# Substitution by substitution: a nanobody against acyl carrier protein

The target is acyl carrier protein from Stutzerimonas: MDQAQIRHIALDALQHIAPEIDMETLRPDRLLRDEVDLDSMDWLRYIAALHQQLGVNIPEADYQLLTSIDAVVAYLHDRLQEQPRIGG

The starting nanobody binder, numbered sequentially rather than by an antibody scheme: EVQLVESGGGLVQPGGSLRLSCAASGFTISGSSMSWVRQAPGKGLEWIGRIKRWGVIRYNPSLQSLVTISRDNSKNTLYLQMNSLRAEDTATYYCARRGDIGFISDDYWGQGTTVTVSS

A model of the two together, with the target as the first chain:
């Protein structure tokens, strides 16, 4: 799965969690905290949606790495490279 | 340092209205997502609704016709207006500051204020 496909899934899940987000103005290289208004409940729903869609279990210790949409996409891409053919 | 103090609870007759207050200190409520949650005697926690940093409000759909959340940033106070109260609305009502993106452990809860709807 390439980064363009991962990005589509990540943005679609975000819009489903917070439909008020204007995806046309969202800056994927900026701090997610500054681009969207999500709280911890929204965050947990987002993490769960990514797990459901991509099969990536994101441990709480890694949440600090998910600072922007670009960071989320890069993280998921790296995790998918580790998982699909090795198992696991 | 961070405190949330609920007030405005008490005894109210069925069909009545009540406004609960949550006075916040140690942080600015407009910089956080704020929630109302209730717990009826012998029951689990029931989420009522929340207001996020930028003003978007979401309610529990089963309660949204009965409740209105607002805040007064100049008083650093969150409000819950409840109308058409019924016996099943008897509960302890809590306000909470929800954590931010990536921080689950940042939630803070008040001590609660008790609402009793007679018969």
């Amino acid at each position: 799965m390439d980064q363009a496909q991962i990005r589509h899934i990540a943005l679609d899940a975000l819009q489903h969690i917070a439909p008020e987000i204007d995806m046309e103005t969202l800056r994927p290289d900026r701090l997610l905290r500054d681009e969207v208004d999500l709280d911890s409940m929204d965050w947990l729903r987002y993490i769960a949606a990514l797990h459901q869609q991509l099969g990536v279990n994101i441990p709480e210790a890694d949440y600090q790495l998910l600072t922007s949409i670009d960071a989320v996409v890069a993280y998921l891409h790296d995790r998918l490279q580790e998982q699909p053919r090795i198992g696991g | 340092e961070v405190q949330l103090v609920e007030s405005g609870g008490g005894l109210v007759q069925p069909g009545g209205s009540l406004r609960l207050s949550c006075a916040a200190s140690g942080f600015t409520i407009s910089g956080s997502s704020m929630s109302w949650v209730r717990q009826a005697p012998g029951k689990g926690l029931e989420w009522i609704g929340r207001i996020k940093r930028w003003g978007v409000i979401r309610y529990n759909p089963s309660l949204q016709s009965l409740v209105t959340i607002s805040r007064d940033n100049s008083k650093n106070t969150l409000y819950l207006q409840m109308n058409s109260l019924r016996a099943e609305d008897t509960a302890t009502y809590y306000c909470a500051r929800r954590g931010d993106i990536g921080f689950i452990s940042d939630d803070y809860w008040g001590q609660g204020t008790t609402v009793t709807v007679s018969s």

All structures and binding effects here are computed estimates, and none has been tested experimentally.

## 1. What does changing tryptophan 54 to arginine do?

In the binder's CDR2 loop, Trp54 lies against target residues Asp34 through Asp37, and its backbone hydrogen-bonds to Asp37.

Result: The modelled interaction gets weaker, so the start remains the baseline. Arginine keeps the Asp37 contacts and bonds to the Asp34 backbone but loses the other packing. A broad ring seems more useful here than added charge.

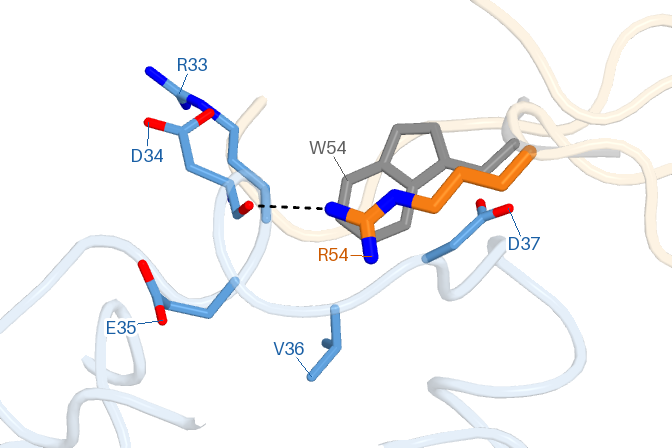
Tryptophan 54 (gray) to arginine (orange), with target residues Arg33 through Asp37 in blue. These views use one predicted model apiece and draw its polar contacts as dashes; the text goes by what most predictions agree on, which may be fewer bonds.

## 2. How does glycine 102 to methionine fare?

Gly102, in CDR3, only grazes the target's Trp43 and Tyr63.

Result: Predicted affinity is about the same, and the baseline stands. Methionine reaches target Arg33, with no evident benefit.

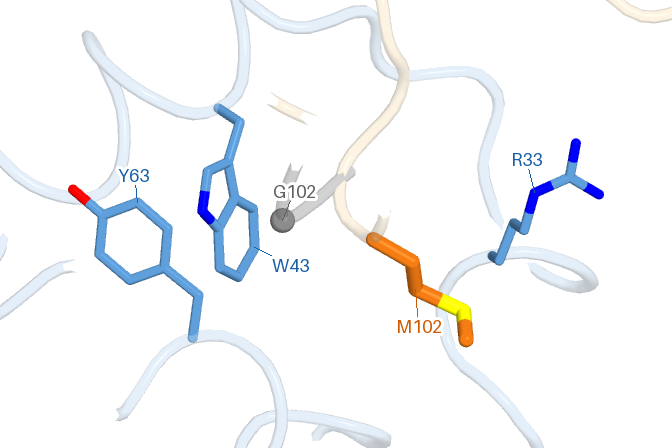
Glycine 102 to methionine, with target Arg33, Trp43 and Tyr63.

## 3. What about glycine 102 to tyrosine?

The same glycine, at the edge of target Trp43 and Tyr63, now gives way to an aromatic residue.

Result: This design outperforms in silico and becomes the baseline. Tyr102 rests against target Arg33, while binder Ile104 gains contact with target Ser40 and Trp43. Methionine also reaches Arg33, so the advantage may lie in the ring's shape or the neighboring packing.

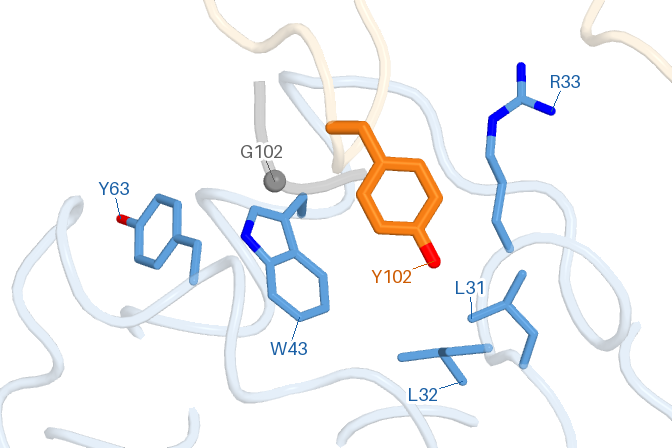
Glycine 102 to tyrosine, with target Arg33, Trp43 and Tyr63.

## 4. What follows from aspartate 100 to phenylalanine?

Asp100, in CDR3, sits against target Arg33 and forms a salt bridge with it.

Result: Predicted affinity is much lower. Phenylalanine touches target Arg33 and Leu38, but the bridge disappears, and binder Ile101 and Tyr102 lose contact with Arg33. The charge pair probably helps position the loop.

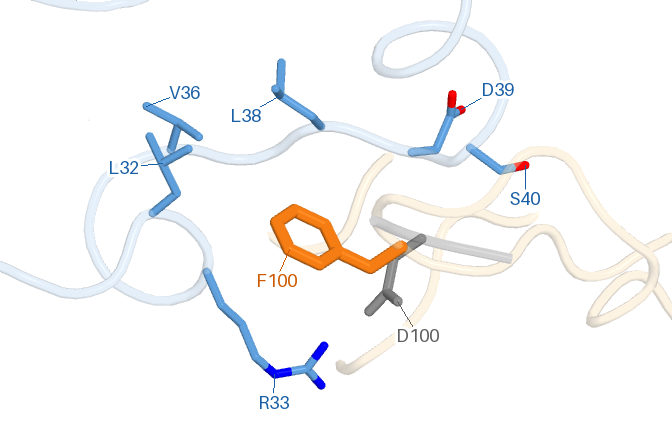
Aspartate 100 to phenylalanine, with target Arg33 and Leu38.

## 5. How do tryptophan 54 to serine, aspartate 100 to glycine and tyrosine 102 to glycine combine?

The binder's Trp54 covers target Asp34 through Asp37, while its Asp100 and Tyr102 both meet target Arg33.

Result: The calculation strongly disfavors the trio and finds no reliable binding position. Trimming both loops plausibly removes too much contact, though the individual effects cannot be separated.

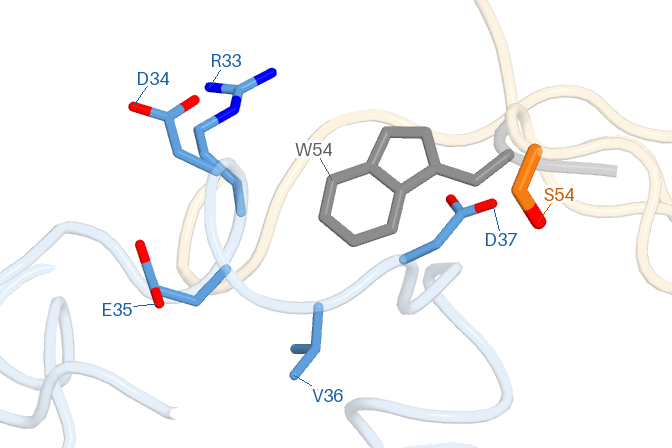
Tryptophan 54 to serine, with target Arg33 through Asp37.

## 6. What happens with lysine 52 to aspartate, tryptophan 54 to histidine and arginine 98 to glutamine?

Lys52, in CDR2, forms salt bridges with target Glu20 and Asp42 and, like binder Trp54, contacts target Asp37. Arg98, in CDR3, skims target Asp39 through Met41.

Result: The set is predicted to be severely damaging, with no dependable model of the complex. Aspartate among acidic target residues may be repelled, but the other substitutions could also contribute.

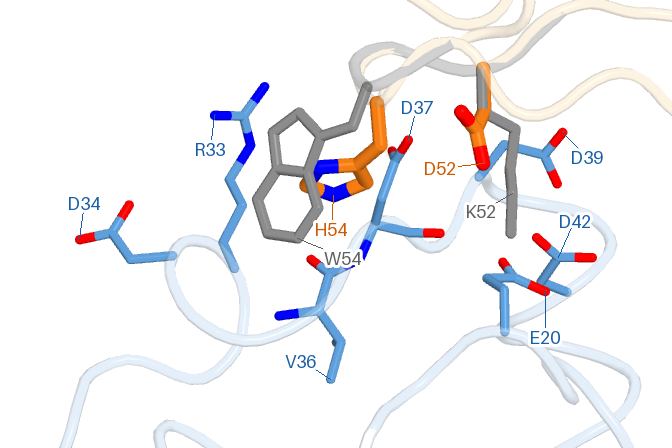
Tryptophan 54 to histidine and lysine 52 to aspartate, overlaid on the baseline pose with target Glu20, Asp37 and Asp42.

## 7. How does CDR1 respond to glycine 31 to proline and serine 33 to arginine?

The binder's Gly31 brushes the target's Arg33. The binder's own residue 33, serine, hydrogen-bonds to target Asp39.

Result: The design underperforms badly in silico, and its placement is uncertain. Arginine might crowd a tight space, or proline might distort the loop.

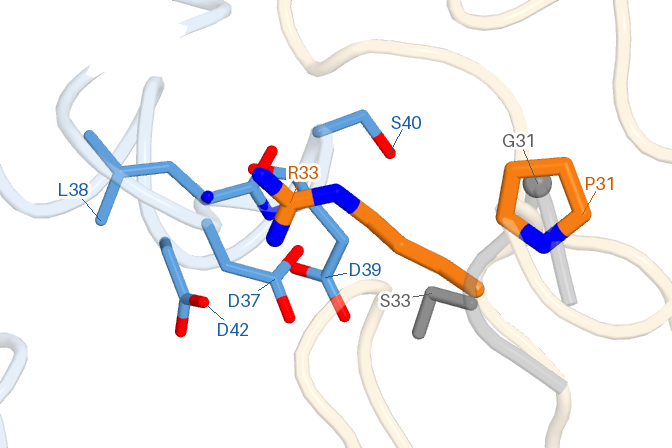
Serine 33 to arginine and glycine 31 to proline, overlaid on the baseline pose with target Asp37, Asp39 and Asp42.

## 8. What comes of aspartate 100 to tyrosine, tyrosine 102 to glycine and isoleucine 104 to valine?

Binder Asp100 and Tyr102 contact target Arg33, and binder Ile104 nestles against target Ser40, Trp43 and Tyr63.

Result: Predicted affinity is lower. Tyr100 hydrogen-bonds to target Arg33, perhaps partly replacing the salt bridge, while Gly102 and Val104 hardly reach the target. Lost packing probably shares the cost with lost charge.

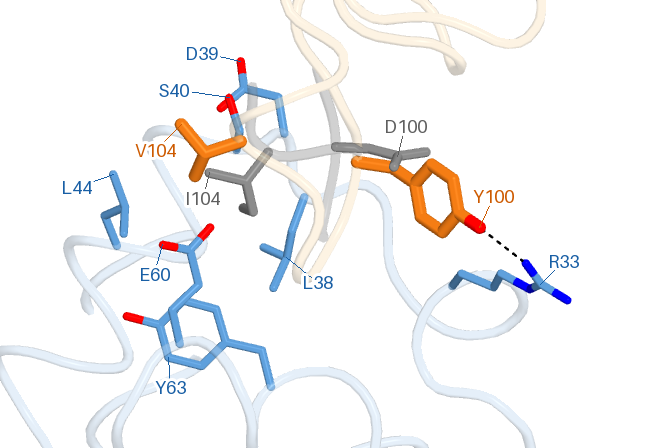
Isoleucine 104 to valine and aspartate 100 to tyrosine, with target Arg33, Ser40 and Tyr63.

## 9. What does lysine 52 to asparagine do alone?

Binder Lys52 pairs with target Glu20 and Asp42 and hydrogen-bonds to the backbone of target Asp37.

Result: The modelled interaction gets far weaker, and no convincing pose emerges. Short, neutral asparagine presumably cannot bridge the two acids, suggesting that this position needs lysine's charge and reach.

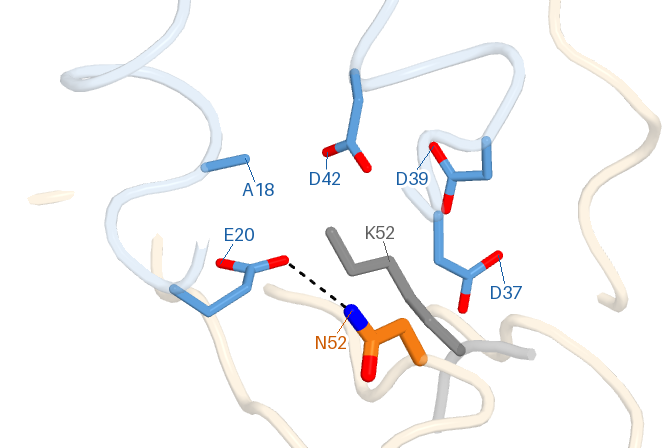
Lysine 52 to asparagine, with target Glu20, Asp37 and Asp42.

## 10. How do arginine 53 to histidine and valine 56 to isoleucine fare?

In CDR2, Arg53 forms a salt bridge with target Asp37 and hydrogen-bonds to the target backbone at Arg33 and Val36. Nearby Val56 touches target Glu20.

Result: The pair is heavily disfavored by the calculation, which cannot place the binder reliably. Histidine, shorter and mostly uncharged, is the likelier cause, although isoleucine is not tested separately.

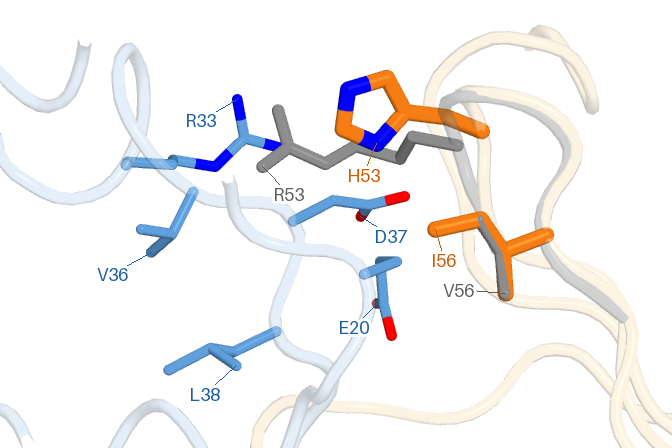
Arginine 53 to histidine and valine 56 to isoleucine, overlaid on the baseline pose with target Glu20, Arg33 and Asp37.

## 11. What about glycine 31 to aspartate with arginine 98 to leucine?

Both binder residues make only glancing contact: Gly31 with target Arg33, and Arg98 with target Asp39 through Met41.

Result: Predicted affinity is higher, and both substitutions join Tyr102 in the baseline. Leu98 settles against target Met41, as does binder Arg50, while Asp31 has no stable partner. A hydrophobic match with methionine is a plausible reason, but neither substitution is isolated.

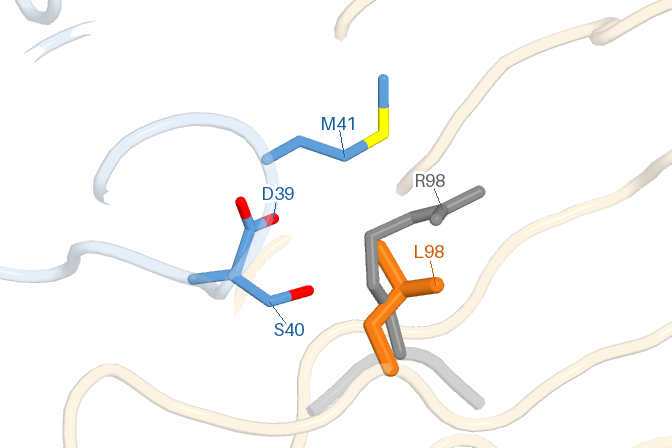
Arginine 98 to leucine, with target Asp39, Ser40 and Met41.

## 12. What happens with arginine 53 to lysine and tryptophan 54 to serine?

Together, these binder neighbors hold target Arg33 through Asp37 by packing, hydrogen bonds and a salt bridge.

Result: The modelled interaction weakens sharply. Lys53 scarcely meets target Asp37, and Ser54 hydrogen-bonds to it without replacing the ring's coverage. Positive charge alone appears insufficient to hold this stretch.

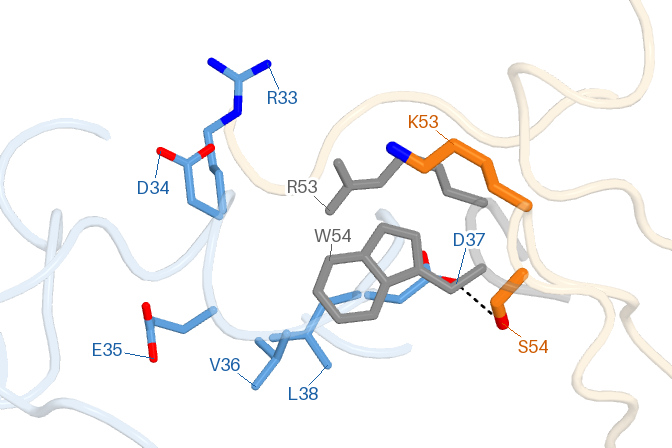
Tryptophan 54 to serine and arginine 53 to lysine, with target Arg33 through Asp37.

## 13. How do arginine 50 to histidine, arginine 53 to valine and leucine 98 to tyrosine combine?

In CDR2, Arg50 forms salt bridges with target Asp39 and Asp42, and Arg53 with target Asp37. Binder Leu98 touches target Met41.

Result: This design greatly underperforms in silico. His50 makes no lasting contact, and Val53 keeps only its backbone bond to Asp37. Tyr98 contacts Asp39 and Met41, apparently too little to offset the missing salt bridges.

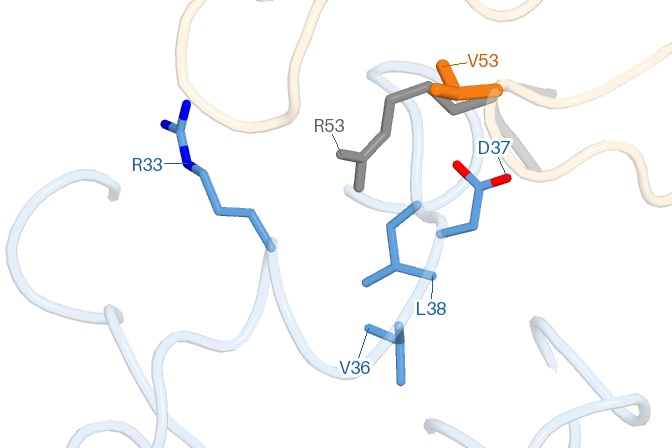
Arginine 53 to valine, with target Arg33, Val36 and Asp37.

## 14. What follows from tryptophan 54 to lysine and valine 56 to asparagine?

Binder Trp54 spans target Asp34 through Asp37, and binder Val56 leans on target Glu20.

Result: Predicted affinity is far lower. Asn56 still touches Glu20, but Lys54 retains only Asp37, and binder Arg58 loses its salt bridge to Glu20. As in design 1, charge looks like a poor replacement for the ring, though asparagine may add to the loss.

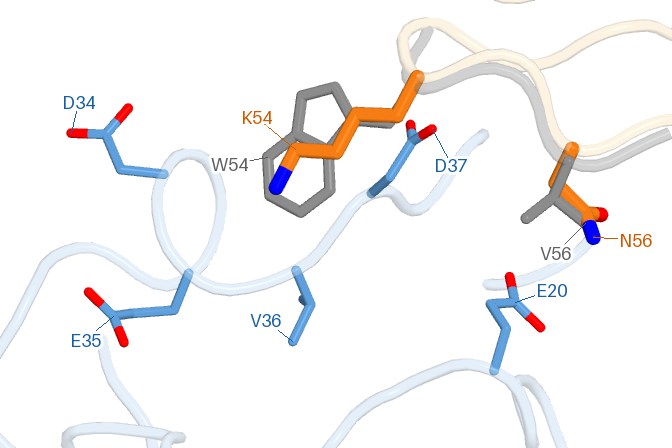
Tryptophan 54 to lysine and valine 56 to asparagine, with target Glu20 and Asp34 through Asp37.

## 15. What comes of isoleucine 101 to proline, phenylalanine 103 to histidine and aspartate 107 to valine?

Within CDR3, Ile101 contacts target Leu32, Arg33, Leu38 and Trp43. In the same loop, Phe103 has no consistent partner, and Asp107 grazes target Ser40.

Result: The calculation favors this design, making it the baseline. Pro101 keeps Leu38 and Trp43, and binder Tyr102 gains a hydrogen bond to the backbone of target Leu66. Neither His103 nor Val107 steadily touches the target. Proline may stiffen the loop usefully, but the contacts cannot assign credit.

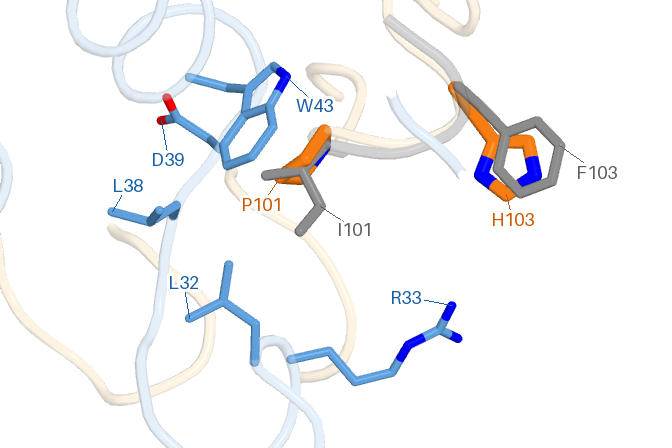
Isoleucine 101 to proline and phenylalanine 103 to histidine, with target Arg33, Leu38 and Trp43.

## 16. How do arginine 53 to serine and isoleucine 104 to phenylalanine fare?

Binder Arg53 engages target Asp37 and the adjacent backbone, while binder Ile104 fits against target Ser40, Trp43, Leu44 and Tyr63.

Result: The pair is predicted to be very damaging, leaving no trustworthy pose, and the baseline stays. Serine cannot form arginine's salt bridge, and phenylalanine may be too bulky.

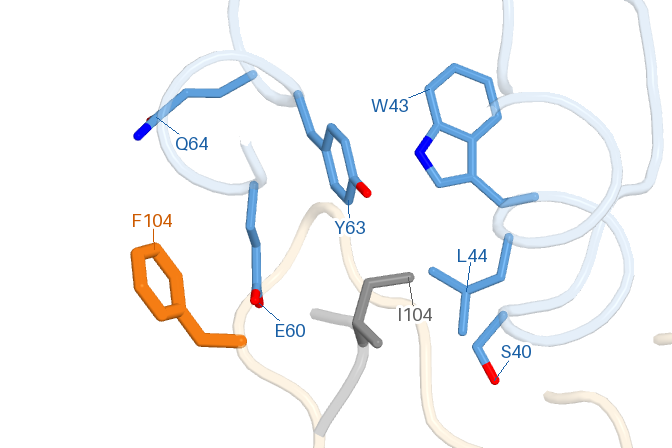
Isoleucine 104 to phenylalanine, overlaid on the baseline pose with target Ser40, Trp43, Leu44 and Tyr63.

## What this target wants from a binder

Design 15 is the overall best, with predicted affinity far above the start. It carries Asp31, Leu98, Pro101, Tyr102, His103 and Val107: EVQLVESGGGLVQPGGSLRLSCAASGFTISDSSMSWVRQAPGKGLEWIGRIKRWGVIRYNPSLQSLVTISRDNSKNTLYLQMNSLRAEDTATYYCARLGDPYHISDVYWGQGTTVTVSS

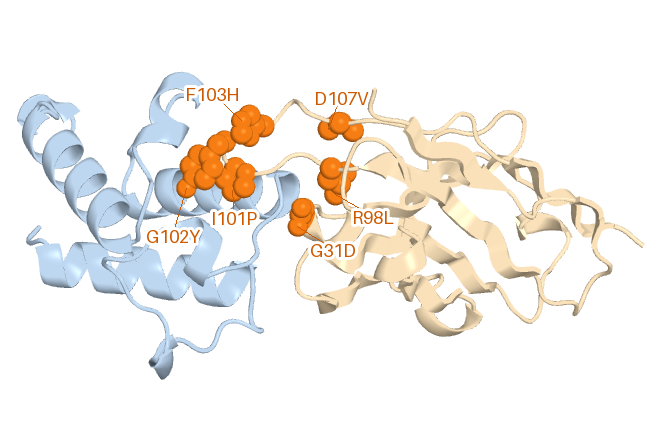
The final complex, with the target pale blue, the binder pale orange and side chains that differ from the start as orange spheres.

The predictions favor long, positive CDR2 side chains facing the target's acids: Arg50 for Asp39 and Asp42, Lys52 for Glu20 and Asp42, Arg53 for Asp37, and Arg58 for Glu20. Beside them, they favor tryptophan's broad ring at position 54. Small binder residues supply hydrogen bonds, Ser33 to target Asp39 and Gly99 to target Ser40.

In CDR3, the models prefer hydrophobic and aromatic packing against the target: Leu98 on Met41, Pro101 on Leu38 and Trp43, Tyr102 on Tyr63 and Gln64, and Ile104 among Trp43, Leu44 and Tyr63.

The calculations argue against shortening and neutralizing binder Lys52, trading Trp54 for a positive charge, or replacing Asp100 with phenylalanine, although Asp100 is not among the final model's contacts. Every design that replaces Arg53 is also strongly disfavored, always alongside other substitutions, so the predictions support keeping arginine there.